# Side-chain swaps in an antibody against a Pseudomonas Rap1a/Tai immunity protein

The binder, an antibody Fv, covers an arginine-bearing loop and neighbouring helical surface on a Rap1a/Tai family immunity protein from Pseudomonas. All structures here are computer models, and all binding outcomes are predictions drawn from them rather than measurements.

Target: MRSMRFAGGLVLASLCASAHGAFFSGHDLQQLLREIRQGRPLTAGQMQALGYVQGVYDANAGLLFCSQEGVDAGEVVQTVNAYLLTHLQMLDQPASVGLTAAFIARWPCRRQH

Starting binder: VH: EVQLVESGGGLVQPGGSLRLSCAASGFTNGLPDDSWVRQAPGKGLEWVSVIEFDGDINYADSVKGRFTISRHNSKNTLYLQMNSLRAEDTAVYYCARITNNEHVWGQGTTVTVSS VL: DIVMTQSPSFLSASVGDRVTITCRASQGIDDDLAWYQQKPGKAPKLLIYAASHLQSGVPSRFSGSGSGTEFTLTISSLQPEDFATYYCQQNDESPPWTFGQGTKLEIK

This is the structural model for those sequences.
């Protein structure tokens, strides 16, 4: 129905950023991740979704966000799921936008202990 | 392949506390749900608690408010804190890790609650 | 909680026999059922997941069937190493993920 989205940000490029040229929208990624059932093999789509999440994580860790050592795939997926549930505007964006925002919010580089 | 080893079992008096540990070794393939399952002497298997891959936690009614499950990501270790222990908590306690590709159980650790 | 009821609770059989164990759920659980084998002093071992799918490394003489509320584990030709206790467990969408009471299979 709609090929264009209203982004929550004020960036005009984000308003035109549909799933064109991206492997996943936030919606598609969220659906695939929520369908994963432990005790059953992953579907091909689910494997692609997990690989996509891990790829975005690895590409930006230490650059856009500052995670600690020992973060595992479960924690990464949980972070994404929690963020997308509370930021519905990301579902209409390329999945990488919502993922990057989720990781920055969870592991900000200025949080030191 | 993942291996699980429980520890921390022993003899404790009613009302006492114990903390069970489950150390995982090896690469975990997929997204893990980690559970505790117990078996009283001569009895069947009883599901006790889970911490799911996304951090969601649930308990059997028989242990709610007394037992606390936790998982430390950086040490690949699952815990069960057992407080206000009762005779009916006497069992072998197993940890289990269930992923999309793996079903792994530990060898069990024995908890005996006796005065 | 979903109550899982196995039958029979006890079964005596000979090597080479065909054995059937049933498991009934108190409400529909689709195909969210696992079968486990447990030998004395050992942890349970997964045999069947999703009602009918054989776990890797499990002999093909084991099979599972059913959906909804009625499920069956079948051993087509019993071997000496198959004498054990068998449990079903539902793993429907939400915990608690309850077990059946078990079926002890002994040598006749």
């Amino acid at each position: 129905m709609r090929s264009m989205r209203f982004a929550g940000g004020l960036v005009l490029a984000s308003l035109c950023a549909s799933a064109h040229g991206a492997f996943f929208s936030g919606h598609d990624l969220q659906q695939l991740l929520r369908e994963i059932r432990q005790g059953r093999p992953l579907t091909a789509g689910q494997m692609q979704a997990l690989g996509y999440v891990q790829g975005v994580y690895d590409a930006n860790a230490g650059l856009l966000f500052c995670s600690q050592e020992g973060v595992d795939a479960g924690e990464v997926v949980q972070t994404v799921n929690a963020y997308l549930l509370t930021h519905l505007q990301m579902l209409d964006q390329p999945a990488s936008v919502g993922l990057t925002a989720a990781f920055i919010a969870r592991w900000p580089c200025r949080r030191q202990h | 392949e993942v291996q699980l080893v429980e520890s921390g079992g022993g003899l404790v008096q009613p009302g006492g506390s114990l903390r069970l540990s489950c150390a995982a070794s090896g690469f975990t393939n997929g997204l893990p749900d980690d559970s505790w399952v117990r078996q009283a002497p001569g009895k069947g298997l009883e599901w006790v608690s889970v911490i799911e891959f996304d951090g969601d936690i649930n308990y059997a009614d028989s242990v709610k408010g007394r037992f606390t499950i936790s998982r430390h990501n950086s040490k690949n270790t699952l815990y069960l804190q057992m407080n206000s222990l009762r005779a009916e908590d006497t069992a072998v306690y197993y940890c289990a890790r269930i992923t999309n590709n793996e079903h792994v159980w530990g060898q069990g650790t024995t908890v005996t609650v006796s005065s | 909680d979903i109550v899982m009821t196995q039958s029979p609770s006890f079964l005596s059989a000979s090597v080479g026999d065909r054995v059937t164990i049933t498991c009934r759920a108190s409400q529909g659980i689709d195909d969210d059922l696992a079968w486990y084998q447990q030998k004395p002093g050992k942890a349970p071992k997964l045999l069947i997941y999703a009602a009918s799918h054989l776990q890797s490394g499990v002999p093909s003489r084991f099979s599972g069937s059913g959906s909804g509320t009625e499920f069956t584990l079948t051993i087509s030709s019993l071997q000496p190493e198959d004498f054990a206790t068998y449990y079903c467990q539902q793993n429907d969408e939400s915990p608690p993920w309850t077990f059946g009471q078990g079926t002890k299979l002994e040598i006749k």

Binder residues are marked HC (heavy chain) or LC (light chain), numbered sequentially along each chain; unmarked residues belong to the target. Initially, the target's Arg37–Leu42 loop meets CDR-H3 and the light chain, while CDR-H1 and CDR-H2 reach Gln38, Leu50 and the Ala73–Gln78 stretch. Each step alters the template, meaning the best design so far, and is compared with it.

## Step 1: HC Asn100Met + LC Asp32Gln

This variant is a much poorer predicted binder and has no reliable pose. In the template, HC Asn100 in CDR-H3 hydrogen-bonds to the backbone of Arg37 and Arg40, and LC Asp32 in CDR-L1 forms salt bridges with both. Methionine cannot make those hydrogen bonds and glutamine lacks the charge, so either swap could be responsible.

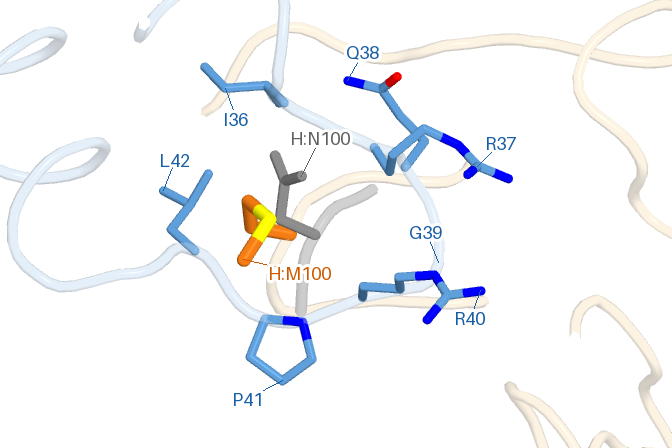
HC Asn100Met is overlaid on the template's pose beside target residues Ile36–Leu42, with the old side chain gray, the new one orange and the target blue. Each close-up shows one of several predicted models, with close polar atoms joined by dashes; the text follows the consensus of the predictions, so the two can differ.

## Step 2: HC Asp33Leu

The predicted effect is strongly negative, and the complex cannot be modelled with confidence. HC Asp33 in CDR-H1 lies against Gln38. A bulkier, nonpolar leucine probably suits that polar neighbour badly.

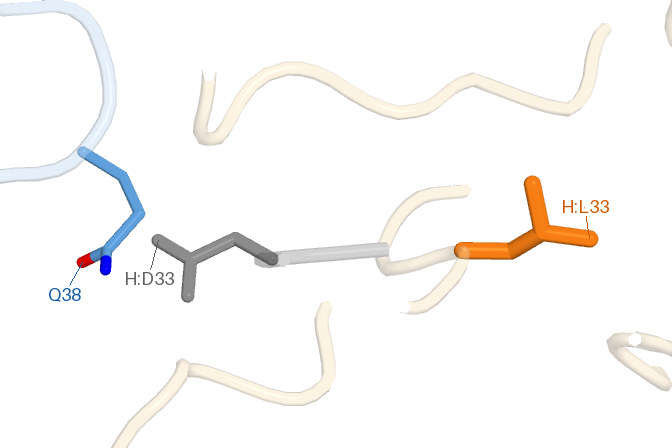
HC Asp33Leu is overlaid on the template's pose beside Gln38.

## Step 3: HC Leu31Arg + LC Ala50Leu

These swaps give a far poorer predicted binder, again without a dependable pose. HC Leu31 in CDR-H1 rests on Leu50 and Ala73, a nonpolar patch unlikely to welcome arginine. LC Ala50 in CDR-L2 only grazes Arg40, and leucine might crowd it.

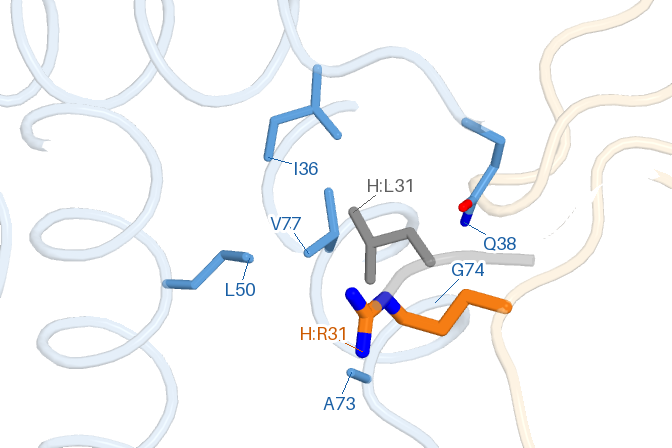
HC Leu31Arg is shown with Ile36, Gln38, Leu50, Ala73, Gly74 and Val77.

## Step 4: HC Phe53Asp + HC His103Lys + LC Glu93Asp

The predicted effect is negative, and the pose is uncertain. In the template, HC Phe53 in CDR-H2 sits on Gln38 and Val77, HC His103 touches Gly39, and LC Glu93 brushes Arg37. Replacing the phenyl ring with a small charged group is a plausible cause, though it is not tested alone.

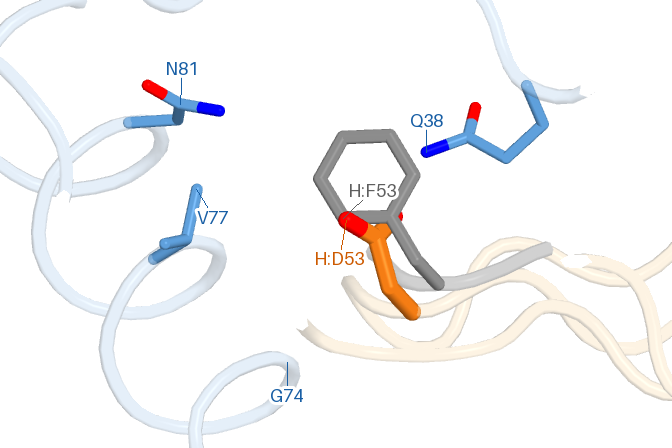
HC Phe53Asp is overlaid on the template's pose near Gln38, Gly74, Val77 and Asn81.

## Step 5: LC Ala50Pro

Predicted binding is about the same. Proline presses against Arg40 where alanine hardly reaches, but LC Tyr49 leaves Pro41 and HC Asn100 loses its bond to Arg37. CDR-H2 gains Ile36 and Asn81 while losing Gln78. These changes may cancel, and the starting design remains the template.

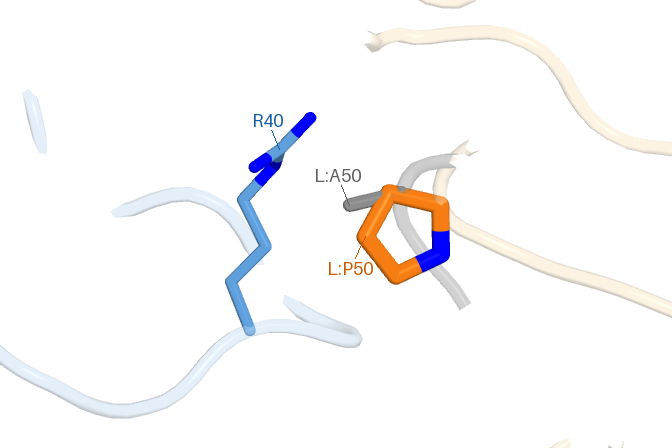
LC Ala50Pro is shown beside Arg40.

## Step 6: LC Ser52Asp + LC His53Asn

The predicted effect is neutral. Neither CDR-L2 position makes lasting contact with the target, before or after, and a new contact between HC Lys75 and Asp72 brings no evident benefit.

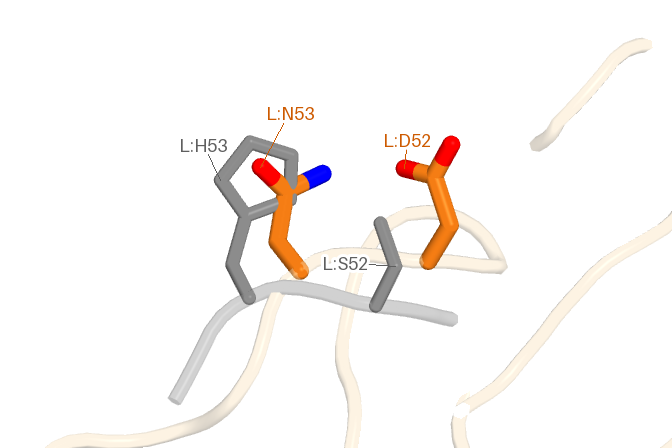
LC Ser52Asp + LC His53Asn are shown with no target residue close enough to draw.

## Step 7: HC Pro32Ser + HC Phe53Tyr

This pair makes a better predicted binder and becomes the template. HC Tyr53 keeps the ring against Gln38, also meets Ile36, and hydrogen-bonds to the backbone of Leu33 and Arg34, which phenylalanine's side chain cannot do. HC Ser32 just reaches Gln38, whereas proline had no steady contact. The hydroxyl of tyrosine is the more visible explanation, but serine may help by relaxing CDR-H1.

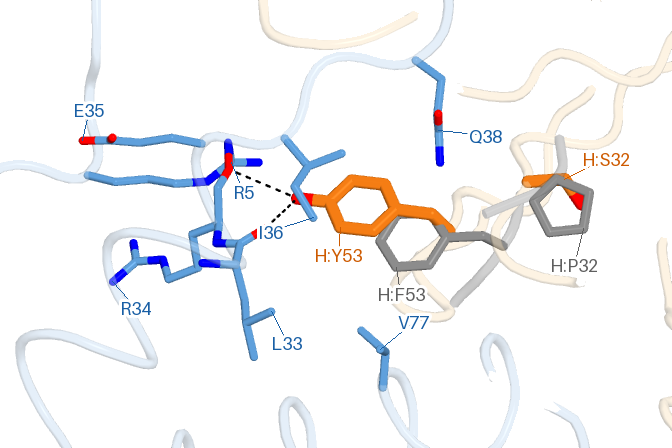
HC Pro32Ser + HC Phe53Tyr are shown with target residues including Leu33, Arg34, Ile36, Gln38 and Val77.

## Step 8: HC Asp33Asn + HC Ile98Arg

The result is a poorer predicted binder. Both original residues flank Gln38. HC Asn33 now hydrogen-bonds to it, but HC Arg98 in CDR-H3 lies against Gly39 instead, and the pose shifts. HC Leu31 and HC Tyr53 lose their hold on Gln38, which new framework contacts with Asp72 apparently fail to offset.

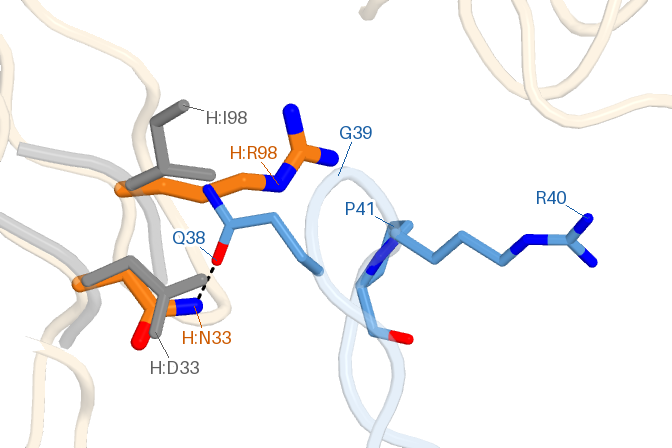
HC Asp33Asn + HC Ile98Arg are shown near Gln38–Pro41, with the template overlaid on the new pose.

## Step 9: LC Glu93Asp

Alone, this swap leaves predicted binding essentially unchanged. Either acid at this CDR-L3 position only skims Arg37, suggesting that the loss in step 4 comes from the heavy-chain swaps.

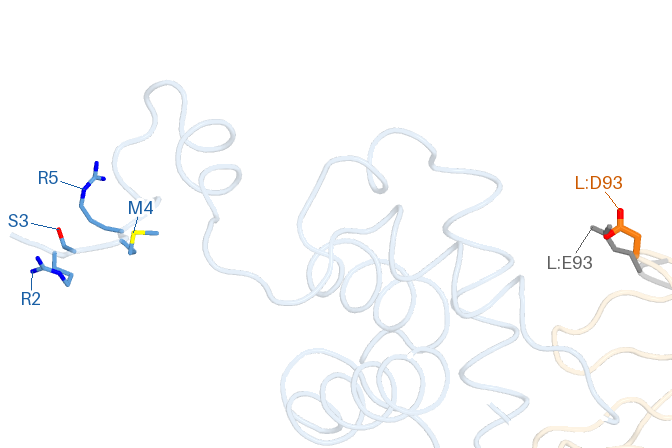
LC Glu93Asp is shown near Arg2, Ser3, Met4 and Arg5.

## Step 10: LC Ala50Pro

On the current template the predicted effect is positive, and proline is carried forward. It again lies against Arg40, but now the adjacent framework residue LC Tyr49 gains contact with Gly39 and a hydrogen bond to Arg40. The contrast with step 5 suggests that the heavy-chain swaps seat the binder where proline can help.

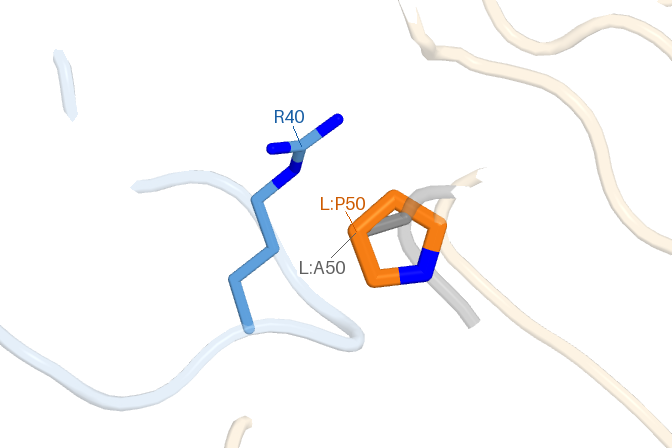
LC Ala50Pro is shown next to Arg40.

## Step 11: HC Gly30Asp + LC Asp31Asn + LC Tyr49Lys

The variant is a much poorer predicted binder. HC Asp30 in CDR-H1 gains a hydrogen bond to the backbone of Ala73 but brings negative charge close to Asp72. LC Asn31 in CDR-L1 reduces a salt bridge with Arg40 to a hydrogen bond, and LC Lys49 gives up tyrosine's contacts with Gly39 and Arg40. Any of these could contribute.

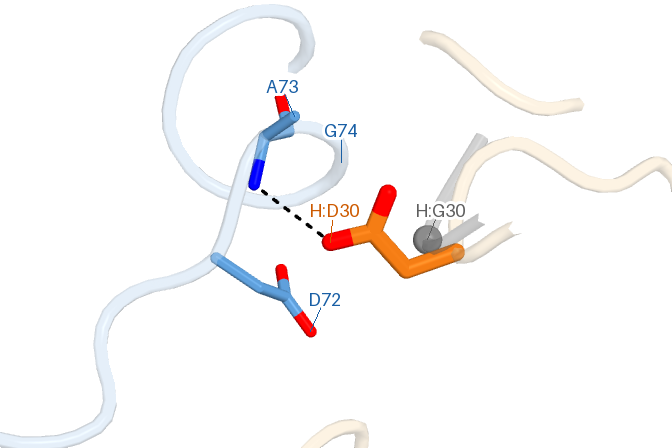
HC Gly30Asp is shown with Asp72, Ala73 and Gly74.

## Step 12: HC Thr99Gly

The predicted effect is negative, although this CDR-H3 position keeps its backbone hydrogen bond to Gly39. Elsewhere, HC Leu31 trades Gln38 and Leu50 for Ala73 and Gly74, and HC Tyr53 loses its bond to Arg34. Threonine may steady the loop in a way that flexible glycine cannot.

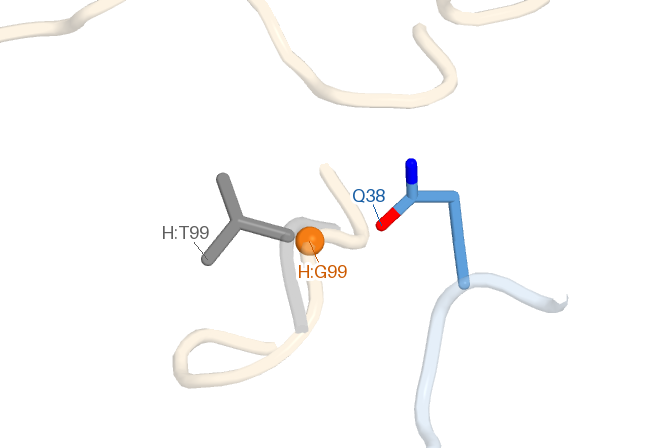
HC Thr99Gly is shown near Gln38.

## Step 13: HC Asp54Leu + LC Asp32Tyr + LC Asn91Trp

Together these give a better predicted binder, which becomes the template. HC Leu54 in CDR-H2 retains aspartate's contacts with Asn81 and adds packing against Leu33 and Arg34. LC Tyr32 replaces the salt bridges to Arg37 and Arg40 with packing, plausibly because an aromatic ring lies well against arginine. LC Trp91 in CDR-L3 preserves the backbone hydrogen bond to Arg37. Credit cannot be divided, but the LC Asp32 salt bridges appear replaceable.

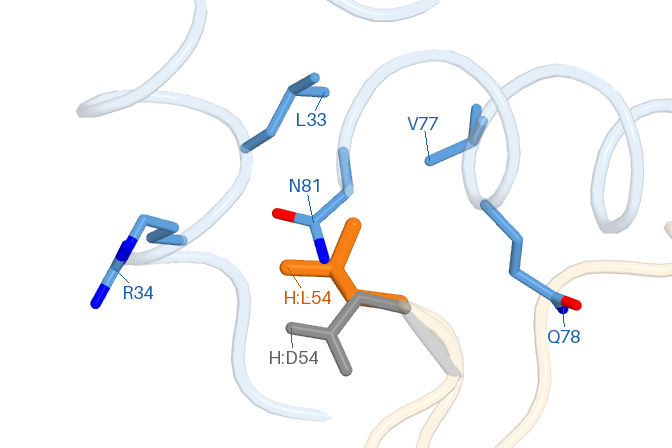
HC Asp54Leu is shown with Leu33, Arg34, Val77, Gln78 and Asn81.

## Step 14: HC Asn29Asp

The predicted effect is negligible. HC Asp29 in CDR-H1 forms backbone hydrogen bonds with Ala73 and Gly74, where asparagine makes only glancing contact. The contacts do not explain why this brings no gain, and the swap is not kept.

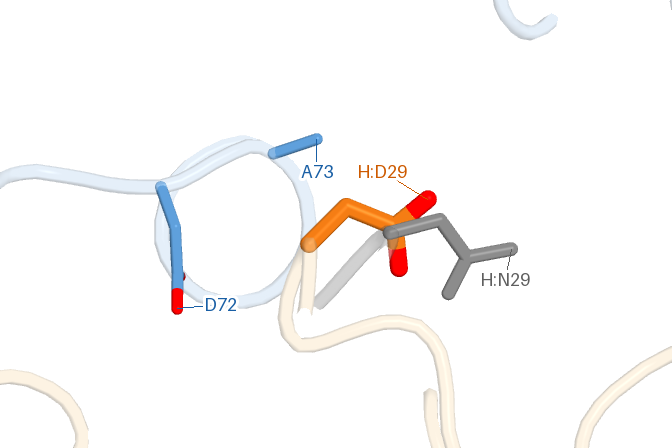
HC Asn29Asp is shown beside Asp72 and Ala73.

## Step 15: HC Leu54Asp + HC Asp56Arg + HC Ile98Thr

This combination is a far poorer predicted binder. Restoring HC Asp54 removes the packing on Leu33 and Arg34. HC Arg56, replacing an aspartate that grazes Asn81, bonds to the backbone of Arg34 but puts like charges together. HC Thr98 still touches Gln38, with less nonpolar surface. Lost packing and repulsion probably both matter.

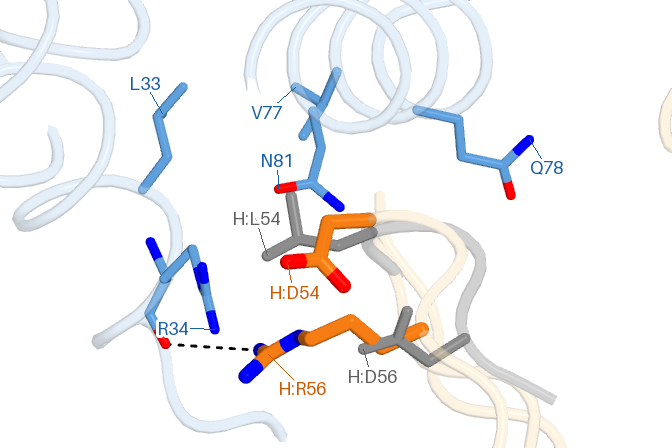
HC Leu54Asp + HC Asp56Arg are shown with Leu33, Arg34, Val77, Gln78 and Asn81.

## Step 16: HC Asn29Met + LC Tyr49Glu

The predicted effect is strongly negative. HC Met29 loses asparagine's faint contact with Ala73, LC Glu49 scarcely reaches the Gly39 that tyrosine covers, and HC Asn73 loses its hydrogen bond to Asp72. Charges of both signs at LC position 49 now accompany large losses, hinting that the ring matters, though neither is tested alone.

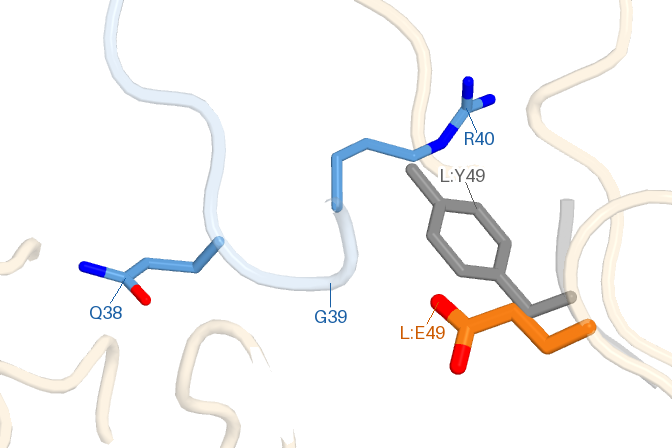
LC Tyr49Glu is shown with Gln38, Gly39 and Arg40.

## The resulting design

The best design is the step 13 template, carrying HC Pro32Ser + HC Phe53Tyr + HC Asp54Leu + LC Asp32Tyr + LC Ala50Pro + LC Asn91Trp. It is a far better predicted binder than the start, with a confidently modelled interface.

Final binder: VH: EVQLVESGGGLVQPGGSLRLSCAASGFTNGLSDDSWVRQAPGKGLEWVSVIEYLGDINYADSVKGRFTISRHNSKNTLYLQMNSLRAEDTAVYYCARITNNEHVWGQGTTVTVSS VL: DIVMTQSPSFLSASVGDRVTITCRASQGIDDYLAWYQQKPGKAPKLLIYPASHLQSGVPSRFSGSGSGTEFTLTISSLQPEDFATYYCQQWDESPPWTFGQGTKLEIK

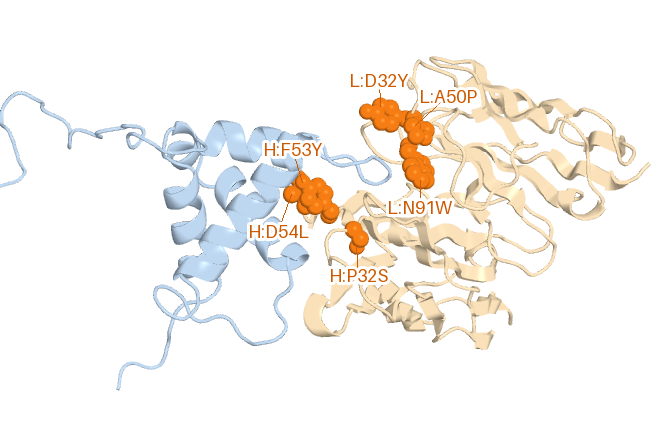
The whole final complex is shown with the target pale blue, the binder pale orange and the changed side chains as orange spheres.

## What this target wants

The predictions favor a close fit around the Arg37–Arg40 loop. HC Asp33 and HC Ile98 flank Gln38, while HC Thr99 and the polar HC Asn100 bond to the loop's backbone. The arginines suit an acid at LC Asp31 together with ring packing from LC Tyr32 and LC Pro50, with aromatic LC Tyr49 and LC Trp91 alongside.

On the helical surface, the models favor nonpolar HC Leu31 against Leu50, Ala73 and Val77, a hydroxyl-bearing ring at HC Tyr53 that reaches the backbone of Leu33, and nonpolar HC Leu54 against Leu33 and Arg34.

The clearest swaps to avoid, each predicted to be harmful alone, are HC Asp33Leu and HC Thr99Gly. Combined swaps also argue against charges at HC positions 31, 53 and 98 or LC position 49, and against placing like charges beside Asp72 or Arg34. The swaps tried at LC positions 52, 53 and 93 make little predicted difference.